Q: The target is the ACT domain of the uncharacterized protein MJ1458.

Target sequence: GISIEAENKVGVLHKLTGILSELGGNITYTQQFIKDDGKIGFIYMEVEGIKDIEELKRRMESCECVKSFEIHSSLKKIYG

Starting minibinder sequence: SAINRLAYDLVNILGNAQSPDEVAEGVVRALRRAGLEADIDIDRGEDDDEESVTIYISVRDPRTGERARFYLYWEKDKGSDDYQWTFRMERN

Predicted structure:
């Protein structure tokens, strides 16, 4: 699993999904909450097929709009 | 693959939509472009506080025989710019 906190601005989600696509990701689950009156986005994703996890981390953390990025074990796939 | 490309399109539609109607319109447009055999079921919801849409999609790629099912949910608060959505895909 992948957790991202990012600004809710035009083009941010497209950029994040572009990184995943370029690294060979297959998205199987995504949930997003937009809070703080539309300003802050919290994204959780389940993605398969990415082999270069360090490159994923570098590219996501290089995005100015990404405030935090975390990769979780499969045990964190359980949702309420 | 065509199914994975559709998955990315659907996620981006959900993340950029401003209303349940925009979600539904975007999904229909994406399915037309995908070149897949598709079945879609759209269910809208609304109460005093929220408006929402739930979409179930079943697809088959006629070239490969691959199949997938998608579950999409999108809702927006009426009193703010807060919203949330869920995307799920299952391959067969």
């Amino acid at each position: 699993g992948i957790s991202i906190e990012a600004e809710n601005k035009v083009g941010v989600l497209h950029k994040l999904t572009g990184i995943l696509s370029e690294l060979g990701g297959n998205i199987t689950y995504t949930q997003q909450f937009i809070k703080d009156d539309g300003k802050i986005g919290f994204i959780y994703m389940e993605v398969e097929g990415i082999k270069d996890i360090e490159e994923l981390k570098r590219r996501m953390e290089s995005c100015e709009c990404v405030k935090s990025f975390e990769i979780h074990s499969s045990l964190k796939k359980i949702y309420g | 693959s065509a199914i994975n490309r559709l998955a990315y399109d659907l996620v981006n539609i959900l993340g950029n939509a401003q209303s349940p109607d925009e979600v539904a319109e975007g999904v229909v447009r994406a399915l037309r472009r995908a070149g897949l055999e598709a079945d879609i079921d759209i269910d809208r919801g609304e109460d005093d506080d929220e408006e929402s849409v739930t979409i179930y999609i079943s697809v088959r790629d006629p070239r490969t025989g691959e199949r997938a099912r998608f579950y999409l949910y999108w809702e927006k608060d009426k009193g703010s710019d807060d919203y949330q959505w869920t995307f799920r895909m299952e391959r067969n």

A: All structures and effects on binding described here are computed predictions, not measurements.

Q: With the starting design as the template, is G15L tolerated without loss of affinity?

A: No, predicted affinity falls. Gly15, in the binder's first helix, only grazes target Leu13 and Gln32. With leucine there, the binder cannot be placed reliably on the target, so there are no new contacts to interpret. Leucine's shape may fit this spot poorly. The template keeps glycine.

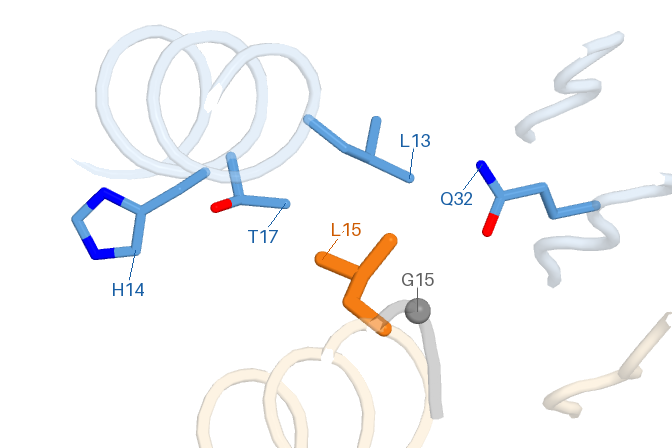
G15L near target Leu13, His14, Thr17 and Gln32, with the old side chain gray, the new one orange and target residues blue. Here and below, any dashes link polar atoms that lie close in one sampled model; a bond that most other predictions lack is treated as absent in the text.

Q: Assume D82N is introduced. Is binding predicted to drop?

A: No, it is predicted to stay level. Binder Asp82, in a loop, rests against target Lys35 and hydrogen-bonds to the backbone of Asp37 and Gly38, close to Asp37's negative charge. Asparagine removes that like-charge pairing but loses the Gly38 bond, while binder Trp85 gains contact with target Leu13. These changes may offset each other, and the template stays as it is.

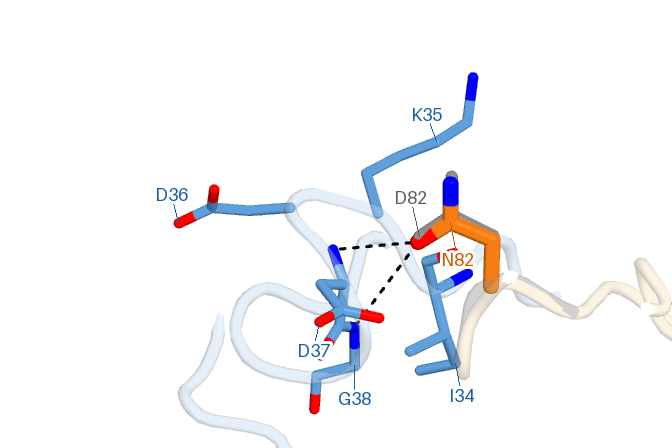
D82N beside target Lys35, Asp37 and Gly38.

Q: Up, down or flat: binding after N12E?

A: Flat, by prediction. Asn12, in the binder's first helix, hydrogen-bonds to target Thr17 and the backbone of His14. Glutamate bonds to both residues too and lies against His14. One polar arrangement seems to stand in for another, and the substitution is not kept.

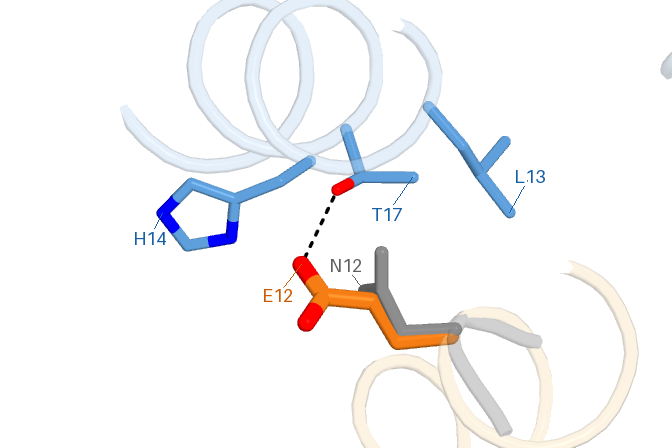
N12E with target Leu13, His14 and Thr17.

Q: Can I order Q84R without worrying about losing binding?

A: Binding is expected to hold steady. Gln84, on the binder's fourth strand, lies against target Phe33, and arginine does the same. Both have methylene groups that can cover an aromatic ring, and the added charge finds no partner. The template retains glutamine.

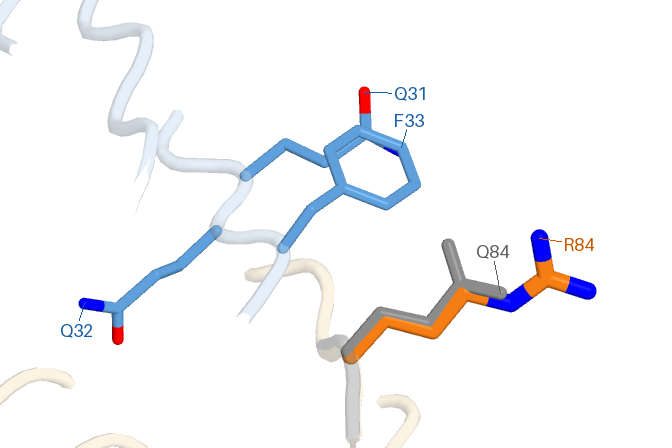
Q84R next to target Gln31, Gln32 and Phe33.

Q: Classify the effect of G15I on binding as increased, decreased or unchanged.

A: Unchanged in the prediction. Isoleucine settles against target Leu13, which glycine hardly reaches. Elsewhere, binder Asp82 gains contact with target Ile34 and a hydrogen bond to the Asp36 backbone, and binder Tyr83 bonds to target Gln32. However, binder Val11 leaves target Leu13, and binder Asn12 loses its bond to target Thr17. The gains and losses may cancel, and Gly15 stays. Since isoleucine is tolerated where leucine is not, size alone cannot explain this position.

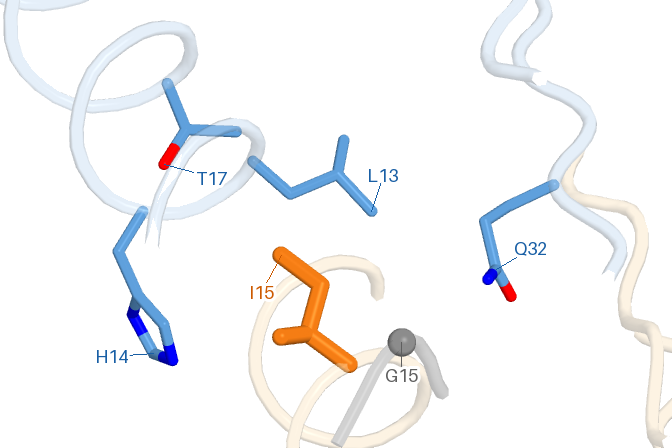
G15I with target Leu13, His14, Thr17 and Gln32.

Q: Does the R88L mutant lose or gain affinity relative to the template?

A: Neither, as modelled. Arg88, on the binder's fourth strand, leans on target Tyr29, and leucine preserves that contact. The ring appears to need only a nonpolar surface from this position, with or without a positive charge. Arginine remains.

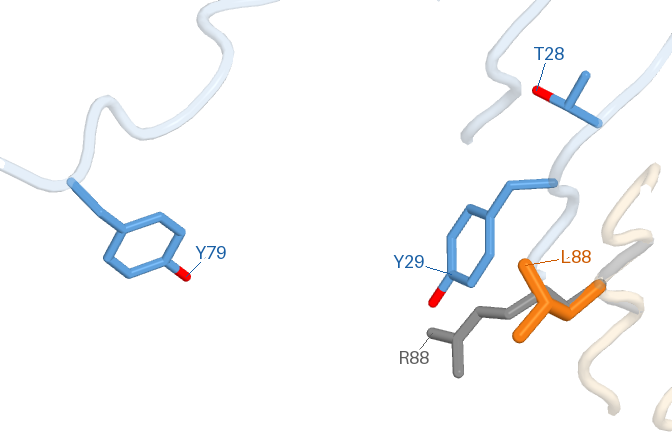
R88L near target Thr28, Tyr29 and Tyr79.

Q: Is Q84W tolerated without loss of affinity?

A: Yes, with predicted affinity unchanged. Tryptophan meets target Phe33 as the binder's glutamine does. Pairing aromatic rings can be favorable, but the larger side chain reaches no further target residue here, and it is not carried forward.

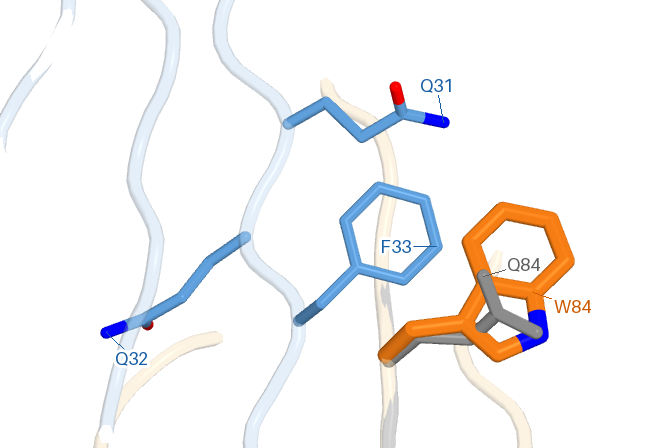
Q84W beside target Gln31, Gln32 and Phe33.

Q: Suppose Y8E is introduced. Is binding predicted to drop?

A: Yes, it is predicted to drop. Tyr8, in the binder's first helix, nestles among target Thr17, Leu20, Ser21 and Ile27 and hydrogen-bonds to the backbone of Ser21 and Gly25. The mutant has no dependable bound arrangement. Glutamate probably fails to fill the ring's space and brings a charge to a partly hydrophobic patch. The template keeps tyrosine.

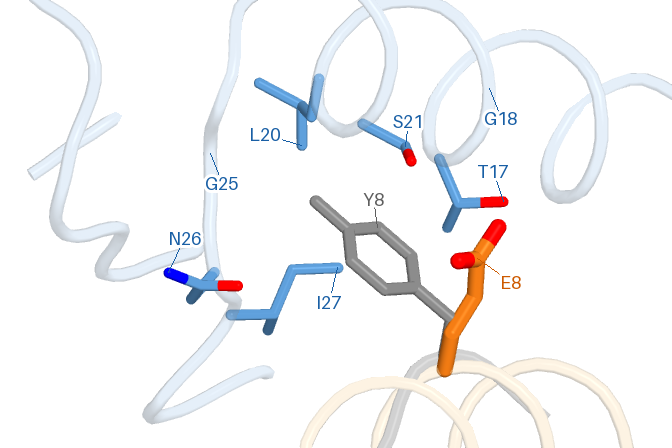
Y8E among target Thr17, Leu20, Ser21, Gly25 and Ile27.

Q: Is binding up, down or flat after G15F?

A: Down, according to the prediction. Glycine's faint contact with target Leu13 and Gln32 gives way to a complex too uncertain to read. Phenylalanine and leucine both branch at the gamma carbon, whereas the tolerated isoleucine branches nearer the backbone, so shape may be what separates them. Binder Gly15 stays.

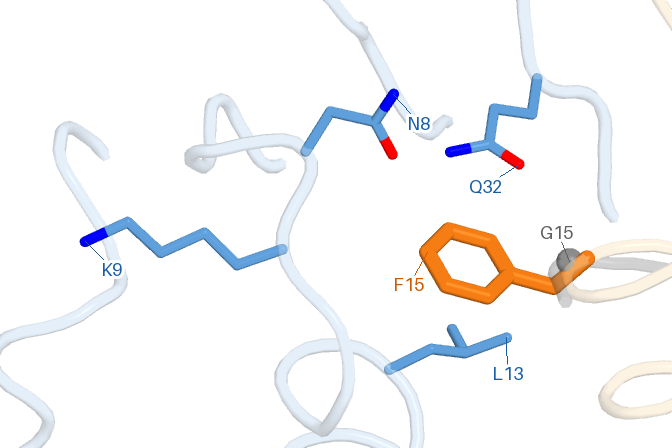
G15F near target Asn8, Lys9, Leu13 and Gln32.

Q: Could I order Y8H and expect to keep binding?

A: No, binding is expected to weaken. Where this mutant sits on the target is uncertain. Histidine is aromatic, but shorter and more polar than tyrosine, so it may be unable to cover target Leu20 and Ile27 while reaching the backbone of Ser21 and Gly25. Together with Y8E, this suggests that the site favors tyrosine's combination of ring and hydroxyl, which the template retains.

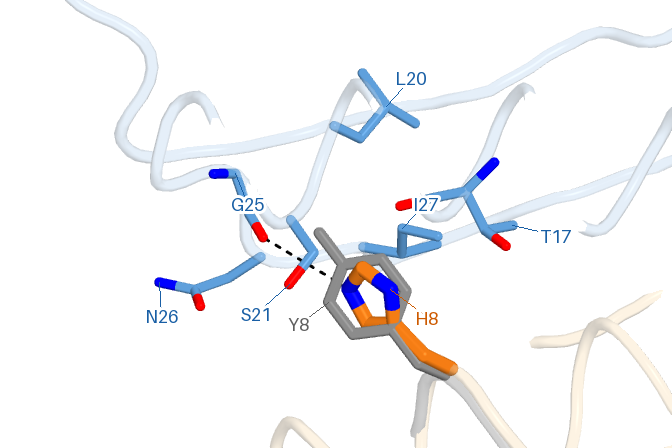
Y8H among target Thr17, Leu20, Ser21, Gly25 and Ile27.

Q: How would you classify binding after F87M: increased, decreased or unchanged?

A: Increased, as predicted for this complex. Phe87, on the binder's fourth strand, touches target Ile27, Thr28, Tyr29 and Thr30, and its backbone hydrogen-bonds to that of Thr30. Methionine keeps the backbone pairing but rests only against Ile27. The contacts alone do not explain the gain, though a flexible hydrophobic chain may settle more easily than a rigid ring. This mutant becomes the template.

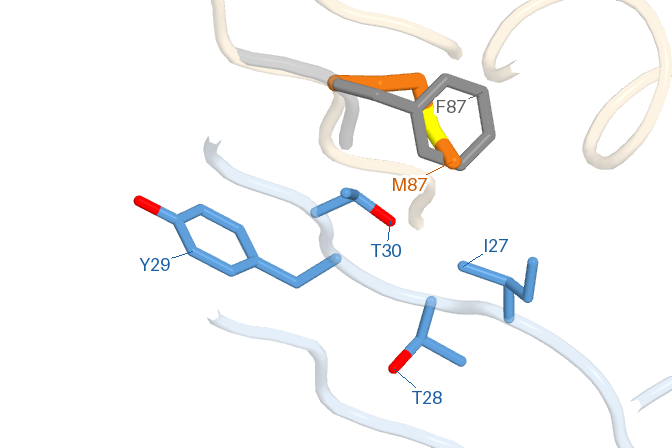
F87M against target Ile27, Thr28, Tyr29 and Thr30.

Q: Relative to that template, does R91K lose or gain affinity?

A: Neither a gain nor a loss is predicted. Arg91 lies near the end of the binder's fourth strand and has no consistent contact with the target. Lysine carries the same charge and also finds no lasting partner, so the level result is unsurprising. Arginine stays.

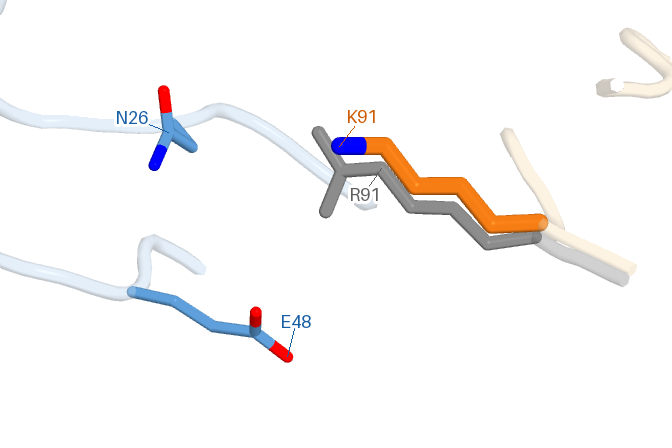
R91K with target Asn26 and Glu48.

Q: Is Y83V tolerated without a loss of affinity?

A: Yes, computed affinity is about the same. Tyr83, on the binder's fourth strand, pairs backbone to backbone with target Ile34 and also lies against it. Valine does both, and binder Thr86 picks up a hydrogen bond to target Gln31. This tyrosine's ring seems dispensable, but the template is left unchanged.

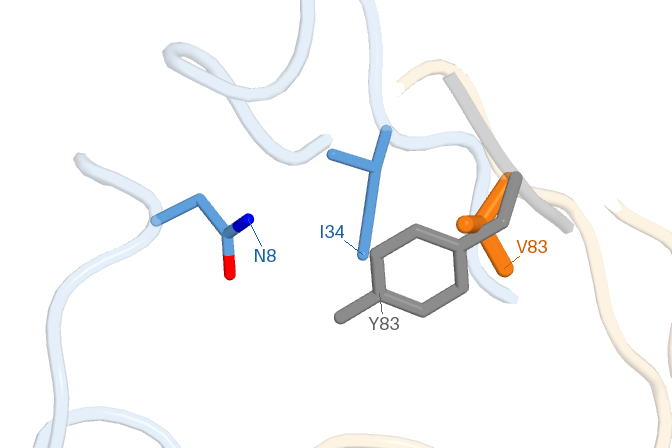
Y83V near target Asn8 and Ile34.

Q: If R88Q is introduced, is binding predicted to drop?

A: No, it is predicted to stay level. Glutamine takes over arginine's contact with target Tyr29, as leucine does. Charged, nonpolar and neutral polar side chains all seem able to cover the ring. Binder Arg88 remains.

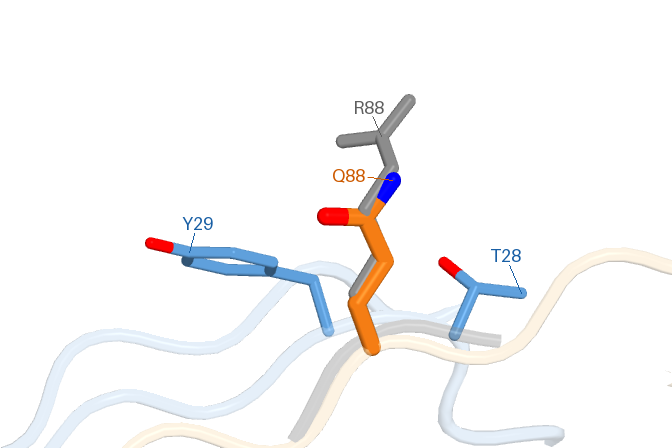
R88Q beside target Thr28 and Tyr29.

Q: Up, down or flat: D82N, now on the template carrying F87M?

A: The prediction is flat again. This time asparagine keeps the contact with target Lys35 and the bonds to the backbone of Asp37 and Gly38, and it also touches Ile34. Removing the charge brings no benefit even with those bonds intact, so repulsion from target Asp37 probably costs little. The substitution is not kept.

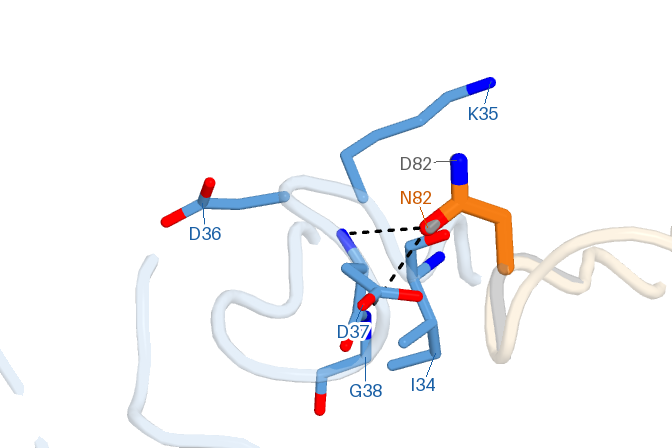
D82N with target Ile34, Lys35, Asp37 and Gly38.

Q: Can I order W85N without worrying about losing binding?

A: Yes, binding is expected to improve. Trp85, on the binder's fourth strand, lies against target Thr30 and Gln32, with both backbone pairing and a further hydrogen bond to Gln32. Asparagine keeps the Gln32 interactions and gives up Thr30. In the first helix, the backbone of binder Val11 now bonds to target Gln32, and binder Asn12 replaces Val11 against target Leu13. Removing the bulky indole may let helix and strand sit more comfortably on the target. W85N joins F87M in the template.

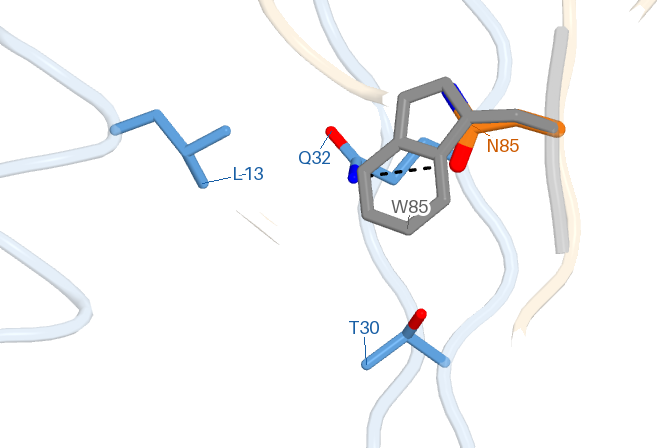
W85N near target Leu13, Thr30 and Gln32.

Q: Classify the effect of D21S on binding: increased, decreased or unchanged?

A: Unchanged, as computed. Position 21 is in the binder's second helix, away from the interface, and neither aspartate nor serine makes a stable contact with the target. The template keeps aspartate.

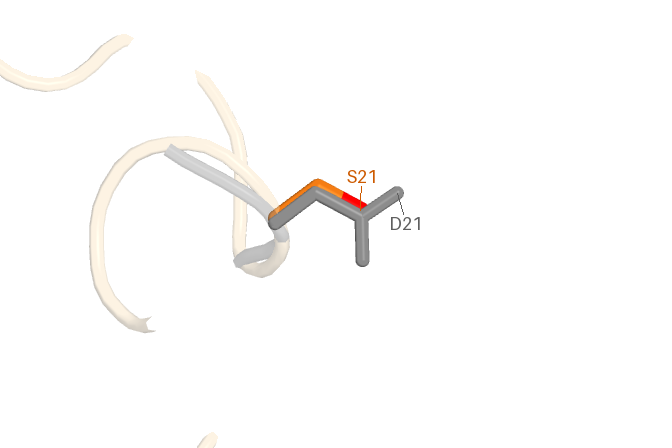
D21S, with no target residue close enough to be drawn.

Q: Does the R88M mutant gain or lose affinity against the template?

A: Predicted affinity does neither. Methionine lies on target Tyr29, just as arginine, leucine and glutamine do. Their shared hydrocarbon stretch is probably enough for this contact, whatever sits at the tip. Binder Arg88 is retained.

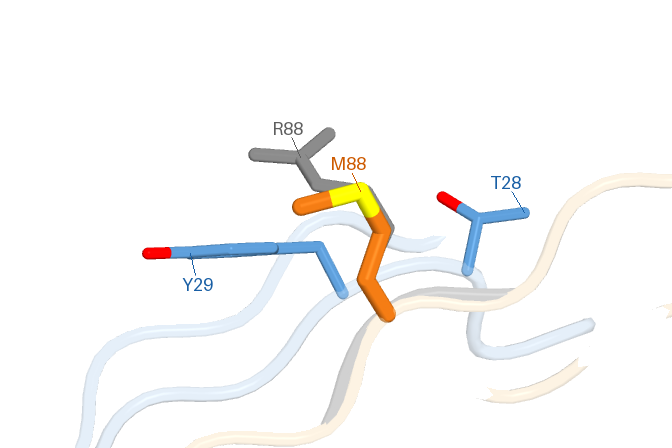
R88M next to target Thr28 and Tyr29.

Q: Is N85L tolerated without loss of affinity?

A: Yes, and predicted affinity even improves. Leucine loses asparagine's side-chain hydrogen bond to target Gln32 but still rests against that residue and pairs with its backbone. Binder Val11 gives up its bond to Gln32 and returns to target Leu13 in place of binder Asn12, while binder Asp82 gains contact with target Ile34. A medium-sized nonpolar side chain may avoid both tryptophan's bulk and the cost of taking asparagine's amide out of water. Leucine enters the template.

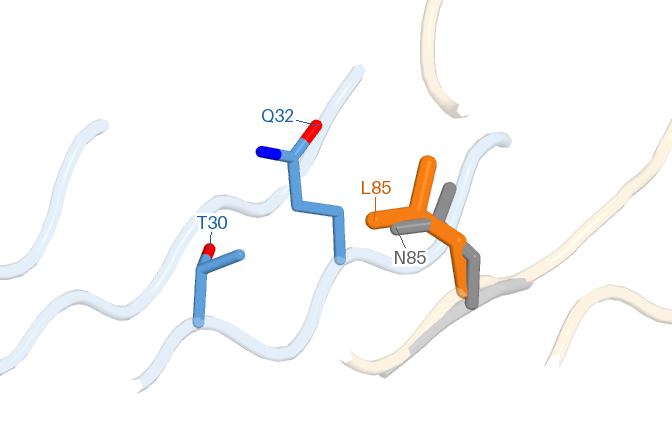
N85L beside target Thr30 and Gln32.

Q: Which design is best overall?

A: The one carrying F87M and W85L, the latter reached by way of asparagine. Its predicted binding is far better than that of the starting design, and its interface is modelled with confidence.

Final sequence: SAINRLAYDLVNILGNAQSPDEVAEGVVRALRRAGLEADIDIDRGEDDDEESVTIYISVRDPRTGERARFYLYWEKDKGSDDYQLTMRMERN

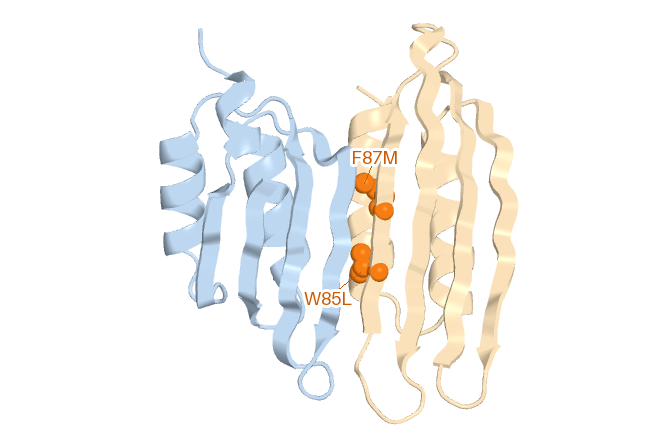
The whole final complex, with the target pale blue, the binder pale orange and the side chains changed by W85L and F87M as orange spheres.

Q: What does this target want from a binder?

A: The predictions favor a strand that pairs with the target's own, with a helix alongside. The backbones of binder residues 83, 85, 87 and 89 hydrogen-bond to those of target Ile34, Gln32, Thr30 and Thr28, respectively. In the middle of that strand, medium-sized hydrophobic side chains are favored over the original aromatics: leucine at 85 against target Gln32, and methionine at 87 against target Ile27.

On the binder's helix, they favor tyrosine at 8, which covers the patch around target Leu20 and Ile27 and bonds to the nearby backbone. Binder Val11 adds nonpolar contact, though no substitution tests it, and position 12 accepts asparagine or glutamate. Binder positions 84 and 88, over target Phe33 and Tyr29, accept varied chemistry, while 82 tolerates asparagine and 83 valine, all without predicted gain. The substitutions to avoid, on these predictions, are glutamate or histidine at binder position 8, and leucine or phenylalanine at 15, where glycine or isoleucine serves.